# Reshaping a minibinder against a Prevotellaceae Abi family protein

A lone phenylalanine is the only aromatic residue in the binding site on this Abi family protein from Prevotellaceae. The rest is largely helical, with isoleucines and valines interspersed among polar side chains. A 71-residue minibinder met this surface mainly through its second and third helices.

Target sequence: MNHFKETYTNQYPPSWMLTEILPFGVITNVYSNIKNKKIKKCIAQSFGLQVAPFESWLTIITVTRNSCCHHARVWNRVFSIRATMPIRMSRPWITLPTDPLKVYFDMCIIKYFLDIISPNNDMLDKMNRLFATFPEVDKAALGFPSGWENEPLWQ

Starting binder: MKELIEKLIELSLRYGLITEKMAEKIRKNRDLGTEGAVRAIVILLKELAENSTSLTEEQKKEILEVVKKLN

Co-folded model of the target and the binder:
């Protein structure tokens, strides 16, 4: 328990992740003011999503971005917002069962969006460095399924 | 890069594709200075321009030429 706390004292999201997700703020702010449903659909389709999942996932990223301003946001948090799931994925995603209220799923959403706006992102490398620095971290407790490294999203 | 992004924003505003309020938010995103910030702006303005019913074909083409240079 005590080593678990020490391992998870770092704020979630890490500062490098916060920097990477800042650009989604403009998409969220402009998108919420668009009245034309066809335009909203076309923007969501640029991310390979229907409008409802797209809005839901933008909300989750906004919550993640705002977490740096609240002391209660740590790696072991259970999210209170459940993502609206798309019916079909047109881009690389995950196939293994996951708890959508755990940090792993939040990271999956971020990686999915980063692959579109920052296609040369180093998120996987930074995650791997973090876990190498803290080898005692129980990834399963954070929602990482066995074999997650082989998922299409993370390849 | 900054010059092309500002040209894209200015054309979008001039032709009524975006409001002053939208332009303000887009400029704040531009000021981040990262590839991700630029690409977010490009995706957003590209989709708005391509699907606009208020732009002339010439206006649309002018905006999309700037988008192409930013890719």
């Amino acid at each position: 328990m005590n080593h678990f706390k020490e391992t998870y004292t770092n704020q979630y999201p890490p500062s490098w992740m916060l920097t990477e997700i800042l650009p989604f703020g403009v998409i969220t702010n402009v998108y919420s003011n668009i009245k034309n449903k066809k335009i909203k659909k076309c923007i969501a389709q640029s991310f390979g999503l229907q409008v409802a999942p797209f809005e839901s996932w933008l909300t989750i990223i906004t919550v993640t971005r705002n977490s740096c301003c609240h002391h209660a946001r740590v790696w072991n948090r259970v999210f209170s917002i459940r993502a609206t799931m798309p019916i079909r994925m047109s881009r690389p995603w995950i196939t293994l069962p996951t708890d959508p209220l755990k940090v792993y799923f939040d990271m999956c959403i971020i990686k999915y969006f980063l692959d579109i706006i920052s296609p040369n992102n180093d998120m996987l490398d930074k995650m791997n460095r973090l876990f190498a620095t803290f080898p005692e971290v129980d990834k399963a407790a954070l929602g990482f399924p066995s074999g997650w490294e082989n998922e299409p999203l993370w390849q | 890069m900054k010059e092309l992004i500002e040209k894209l924003i200015e054309l979008s505003l001039r032709y009524g594709l975006i409001t002053e309020k939208m332009a303000e938010k887009i400029r704040k995103n531009r000021d981040l200075g990262t590839e991700g910030a630029v690409r977010a702006i490009v995706i957003l303005l590209k989709e708005l321009a391509e699907n606009s019913t208020s732009l002339t074909e010439e206006q649309k083409k002018e905006i999309l030429e700037v988008v192409k240079k930013l890719n």

The structures were computed, and every effect on binding was judged from a predicted interface rather than measured. Each mutant was built on, and compared with, the working design, the best one up to that point.

## The loop and the ends of helix 3

Changing the binder's threonine 34 to glutamate and threonine 53 to isoleucine made the modelled interaction much weaker. Both sat in loops, where Thr34 grazed the target's Pro23 and Thr53 had no lasting contact. The mutant could not be placed reliably on the target, a loss those sparse contacts did not explain.

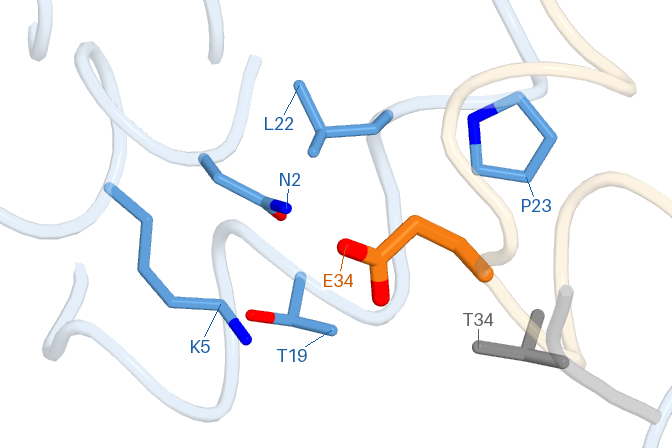
Threonine 34 to glutamate near the target's Thr19, Leu22 and Pro23, with the old side chain gray, the new one orange and target residues blue. Here and below, any dashes link polar atoms that lie close in one sampled model; a bond that most other predictions lack is treated as absent in the text.

Glycine 36 to serine, with asparagine 51 to alanine, underperformed badly in silico. At the start of helix 3, Gly36 had brushed the target's Pro23, Ile117 and Ser118, while Asn51 at the far end rested against its Ile39 and Cys42. Crowding at one end or lost contact at the other could explain the uncertain placement.

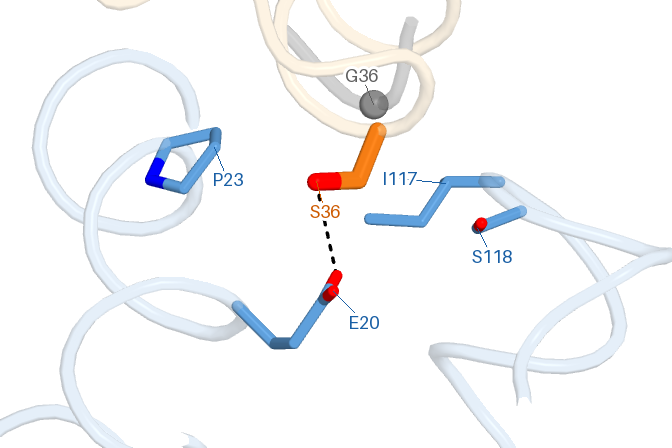
Glycine 36 to serine beside the target's Pro23, Ile117 and Ser118.

## Where the helices meet the target

The modelled interaction weakened sharply with asparagine 29 to tryptophan and alanine 40 to isoleucine. The binder's Asn29, on helix 2, had lain against the target's Pro23 and Val26, and Ala40, on helix 3, against its Ile27. Both replacements added bulk, perhaps too much, and no dependable complex emerged.

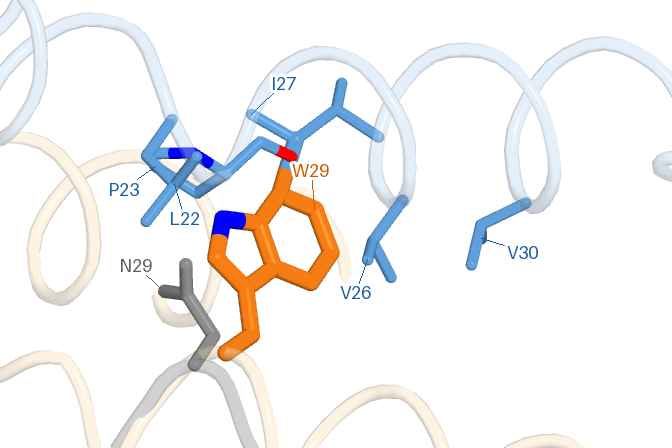
Asparagine 29 to tryptophan near the target's Leu22, Pro23 and Val26.

Glutamate 47 to leucine, alone, underperformed by a wide margin in silico. This helix 3 glutamate had leaned on the target's Cys42 and Ile43 while hydrogen bonding to its Ser46. Leucine's side chain cannot make that bond, which may be why the binder lost its defined position.

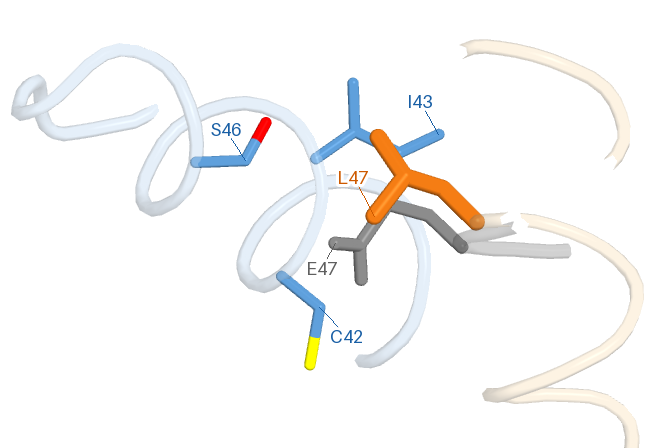
Glutamate 47 to leucine facing the target's Cys42, Ile43 and Ser46.

Pairing asparagine 29 to serine with glutamate 35 to histidine left a far weaker modelled interaction. The shorter serine replaced a side chain touching the target's Pro23 and Val26, while Glu35, on helix 3, had only skimmed its Ile117 and Asn120. With the resulting placement uncertain, neither substitution could be singled out.

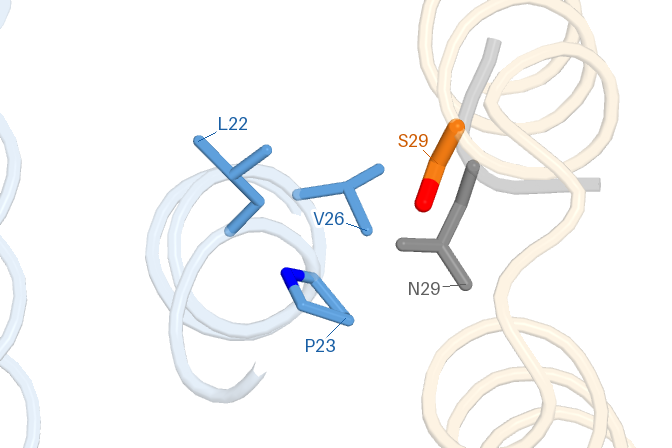
Asparagine 29 to serine beside the target's Leu22, Pro23 and Val26.

A single substitution, alanine 37 to isoleucine, underperformed heavily in silico. Ala37, on helix 3, had made only slight contact with the target's Pro23. The mutant found no convincing fit, suggesting little room for a large side chain there.

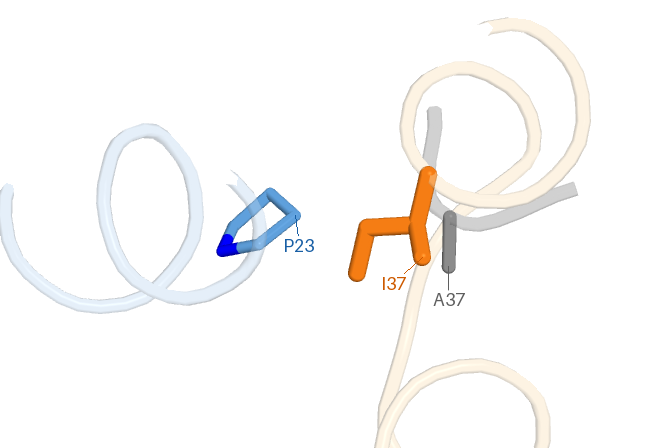
Alanine 37 to isoleucine next to the target's Pro23.

With alanine 37 to tyrosine and isoleucine 43 to leucine, the modelled interaction became much weaker and the placement unreliable. Tyrosine put still more bulk near the target's Pro23, consistent with crowding. However, the binder's Ile43, midway along helix 3, had met the target's Phe47, so its altered branching might also have mattered.

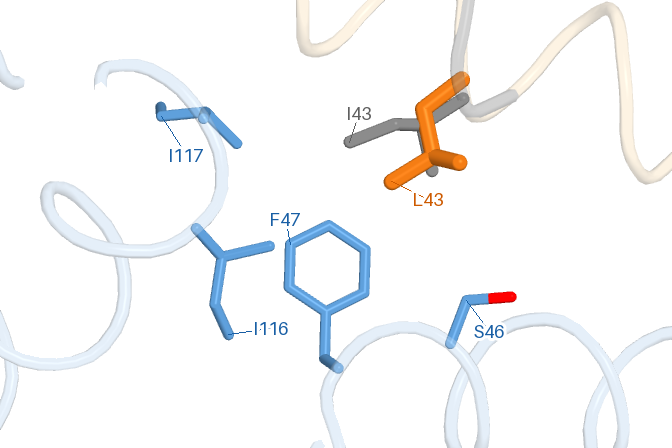
Isoleucine 43 to leucine near the target's Phe47, Ile116 and Ile117.

Lysine 25 to leucine plus asparagine 29 to serine greatly underperformed in silico. Along helix 2, Lys25 had touched the target's Asn29, and the binder's own Asn29 had touched target Pro23 and Val26. No trustworthy arrangement replaced those contacts, and the cause stayed unclear.

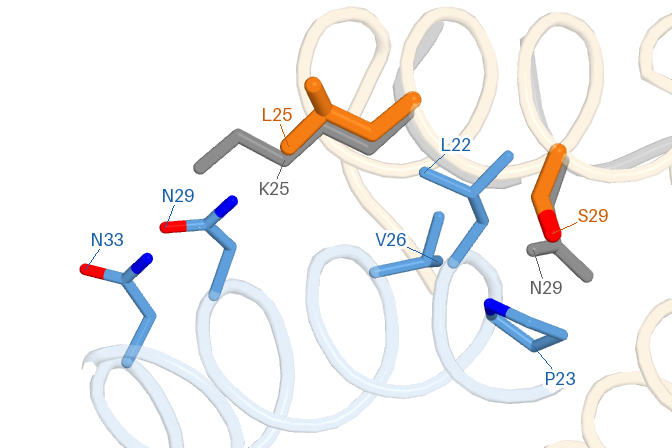
Lysine 25 to leucine and asparagine 29 to serine opposite the target's Pro23, Val26 and Asn29.

A much weaker modelled interaction followed lysine 25 to threonine and arginine 39 to isoleucine. Besides the lysine's contact with target Asn29, this disturbed helix 3, where Arg39 had lain against the target's Ile117 and Pro119 and hydrogen bonded to the backbone of its Ile116. Isoleucine's side chain donates no hydrogen bonds, one possible reason the binder did not settle.

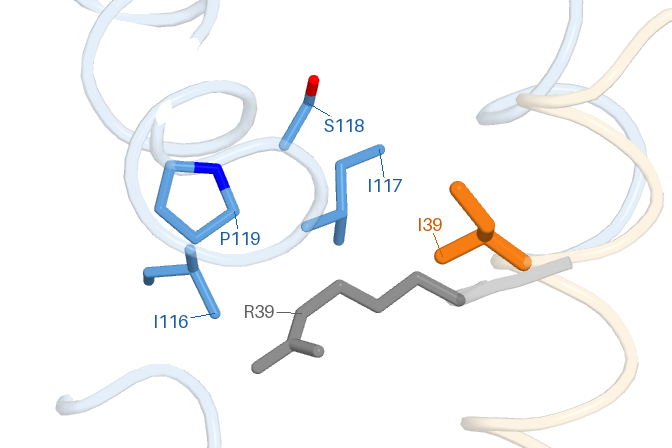
Arginine 39 to isoleucine beside the target's Ile116, Ile117 and Pro119.

## The valine patch and its neighbours

Leucine 44 to serine with asparagine 51 to tyrosine underperformed severely in silico. On helix 3, Leu44 had covered the target's Val30, and Asn51 had met its Ile39 and Cys42. Lost hydrophobic contact or an ill-fitting ring could account for the poorly defined complex.

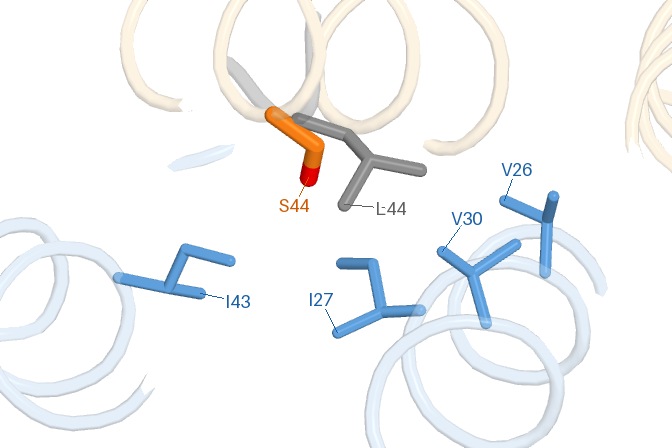
Leucine 44 to serine, overlaid on the working design's pose, near the target's Val26, Ile27, Val30 and Ile43.

Isoleucine 26 to phenylalanine made the modelled interaction much stronger. From helix 2, the isoleucine had reached the target's Val26, whereas the phenylalanine spanned both Val26 and Val30. These valines lie one helical turn apart, and a broad ring probably buried their nonpolar surface more fully. This mutant became the working design.

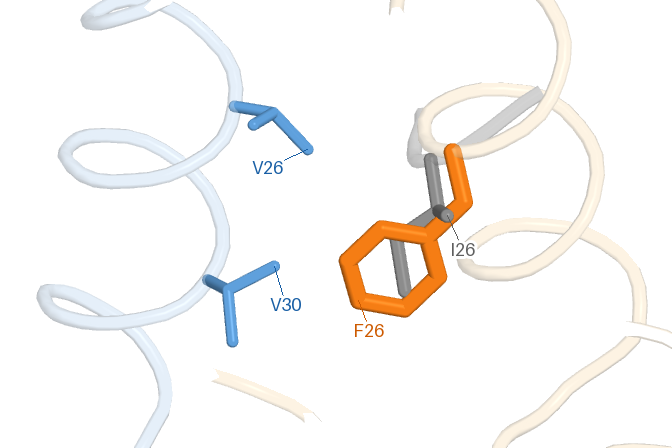
Isoleucine 26 to phenylalanine against the target's Val26 and Val30.

Leucine 32 to phenylalanine, combined with leucine 48 to valine, underperformed the new working design by far in silico. Leu32, on helix 2, had rested on the target's Leu22 and Pro23, and Leu48, on helix 3, on its Ile39. The ring may have been too large or the valine too short, but the uncertain structure could not distinguish them.

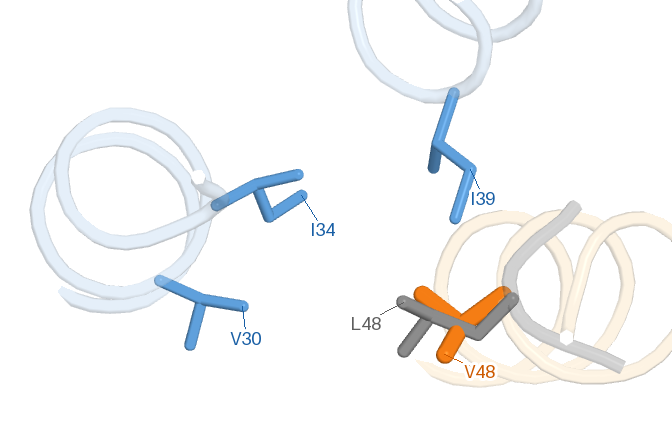
Leucine 48 to valine near the target's Val30, Ile34 and Ile39.

## The backbone edge around target Ile117

The modelled interaction grew stronger with alanine 37 to serine and arginine 39 to asparagine, and both were carried forward. Ser37, still small, kept the contact with target Pro23. Asn39 stayed against the target's Ile117 and hydrogen bonded to that residue's backbone, where arginine had used the backbone of Ile116.

The binder's unchanged Glu35 also gained contact with target Ser118 and hydrogen bonds to target Asn120. A shorter polar side chain may have let the helix sit closer, though neither substitution was tested alone.

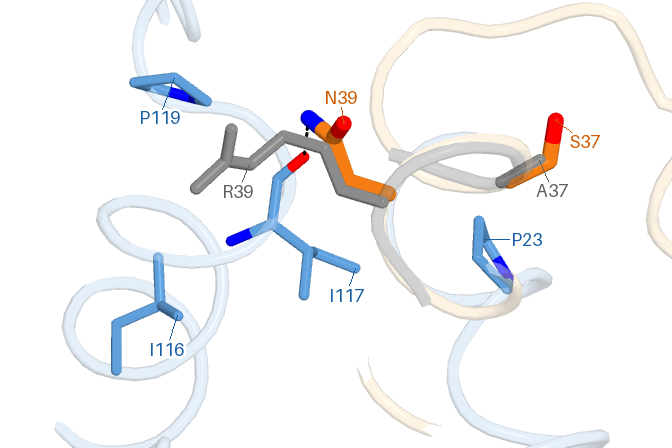
Arginine 39 to asparagine and alanine 37 to serine with the target's Pro23, Ile116 and Ile117.

## The surface around target Val30

Asparagine 29 to valine with leucine 44 to lysine weakened the modelled interaction drastically. The binder's Asn29 had touched target Val26, and Leu44 by now nestled among the target's Val26, Ile27, Val30 and Ile43. Burying a charge there would be costly, a plausible reason that no clear binding arrangement survived.

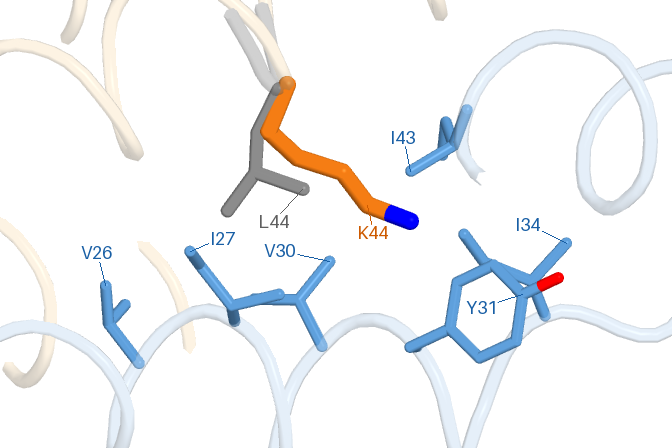
Leucine 44 to lysine, overlaid on the working design's pose, among the target's Val26, Ile27, Val30 and Ile43.

The mutant carrying leucine 44 to valine and leucine 48 to tyrosine underperformed steeply in silico and lacked a credible placement. Valine might have underfilled the same hydrophobic cluster. Tyrosine brought a rigid ring to where Leu48 had only lightly met the target's Ile34 and Ile39.

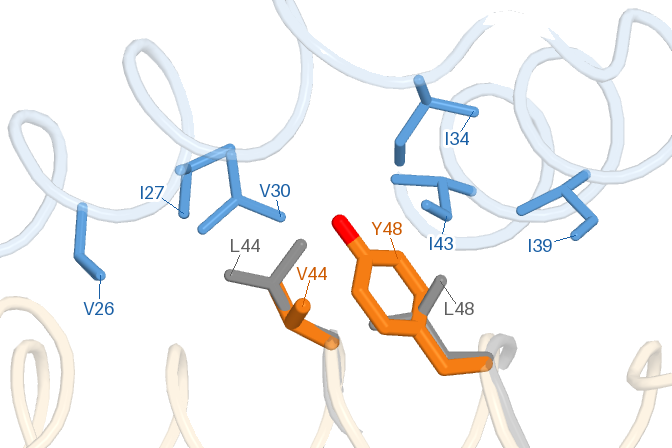
Leucine 44 to valine and leucine 48 to tyrosine, overlaid on the working design's pose, near the target's Val30, Ile34 and Ile39.

Methionine 22 to glutamine together with leucine 48 to methionine outperformed in silico, becoming the working design. On helix 2, Met22 had merely grazed target Val30, whereas Gln22 lay against Val26 and Val30 and hydrogen bonded to the target's Asn29. Met48 settled onto the target's Val30 and Ile34, perhaps helped by its flexibility. Either substitution could have driven the gain.

Elsewhere, the binder's Lys25 shifted from target Asn29 to Val26, and its Asn29 from target Val26 to Pro23. Its Thr34 gained target Thr19, while its Leu32 left target Leu22.

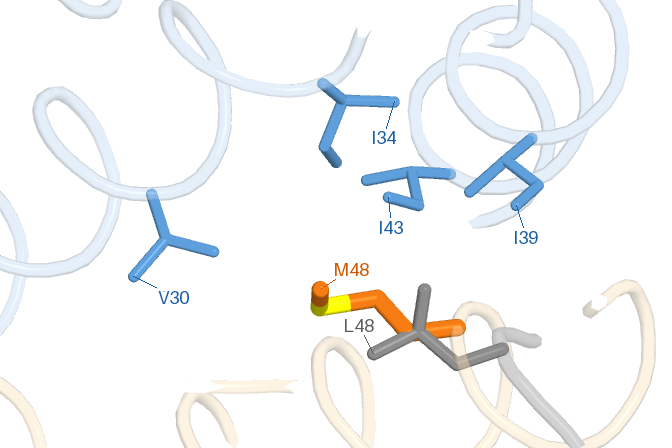
Leucine 48 to methionine near the target's Val30, Ile34 and Ile39.

## The face of helix 2

Lysine 25 to alanine with asparagine 29 to serine left the modelled interaction essentially unchanged, and neither was kept. Position 25 moved from the target's Val26 to its Asn29, and position 29 from its Leu22 and Pro23 to its Val26.

The binder's Gln22 lost its hydrogen bond and its contact with target Val30, and Thr34 left target Thr19. In possible compensation, Leu32 regained target Leu22 and Glu35 met target Ser118 and Pro119. Serine 29 was thus tolerated here, so the earlier losses involving it may have reflected its partner substitutions or the earlier design.

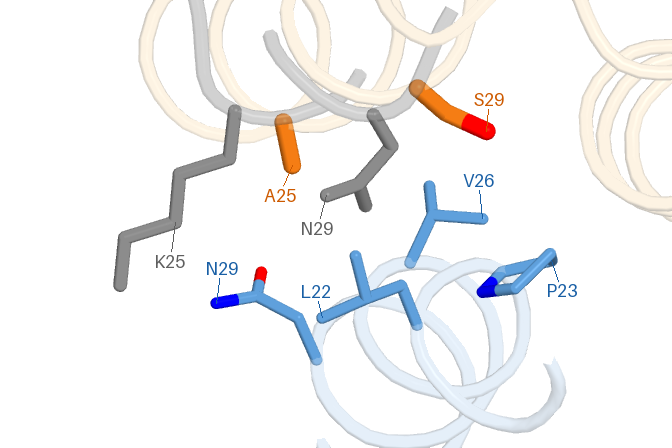
Asparagine 29 to serine and lysine 25 to alanine facing the target's Leu22, Pro23, Val26 and Asn29.

## What this target wants

The best design carried Gln22, Phe26, Ser37, Asn39 and Met48. It far outperformed the starting binder in silico, with a confidently predicted interface.

Final binder: MKELIEKLIELSLRYGLITEKQAEKFRKNRDLGTEGSVNAIVILLKEMAENSTSLTEEQKKEILEVVKKLN

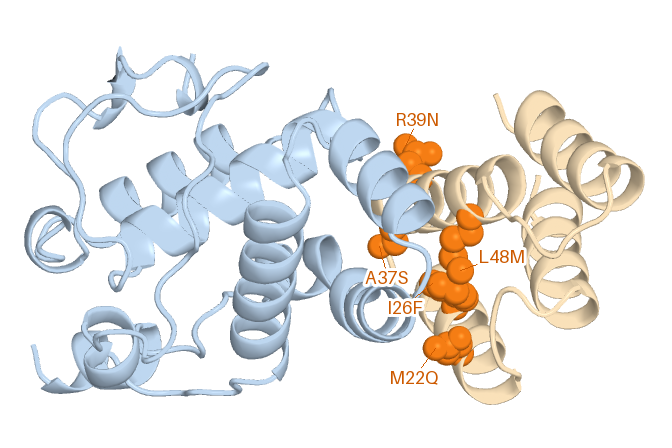
The final complex, with the target pale blue, the binder pale orange and side chains that differ from the start as orange spheres.

The predictions favored hydrophobic cover for the target's Val26, Ile27, Val30 and Ile34, supplied by an aromatic ring at binder position 26, leucine at 44 and flexible methionine at 48. Only the ring's benefit was isolated. Binder Ile43 against target Phe47, and Ala40 against target Ile117, extended the nonpolar contact.

Around that core, they favored hydrogen-bonding side chains: binder Gln22 to target Asn29, Asn39 to the backbone of target Ile117, and Glu47 to target Ser46. The retained Thr34 also bonded to target Glu20, and Asn51 stayed against target Ile39 and Cys42. Position 37, facing target Pro23, did best when small.

The clearest things to avoid were a bulky side chain at binder position 37 and a nonpolar replacement for Glu47. Less certainly, because each came paired with another substitution, the predictions disfavored a smaller or charged residue at 44, valine or tyrosine at 48, isoleucine at 39, and replacing Asn51.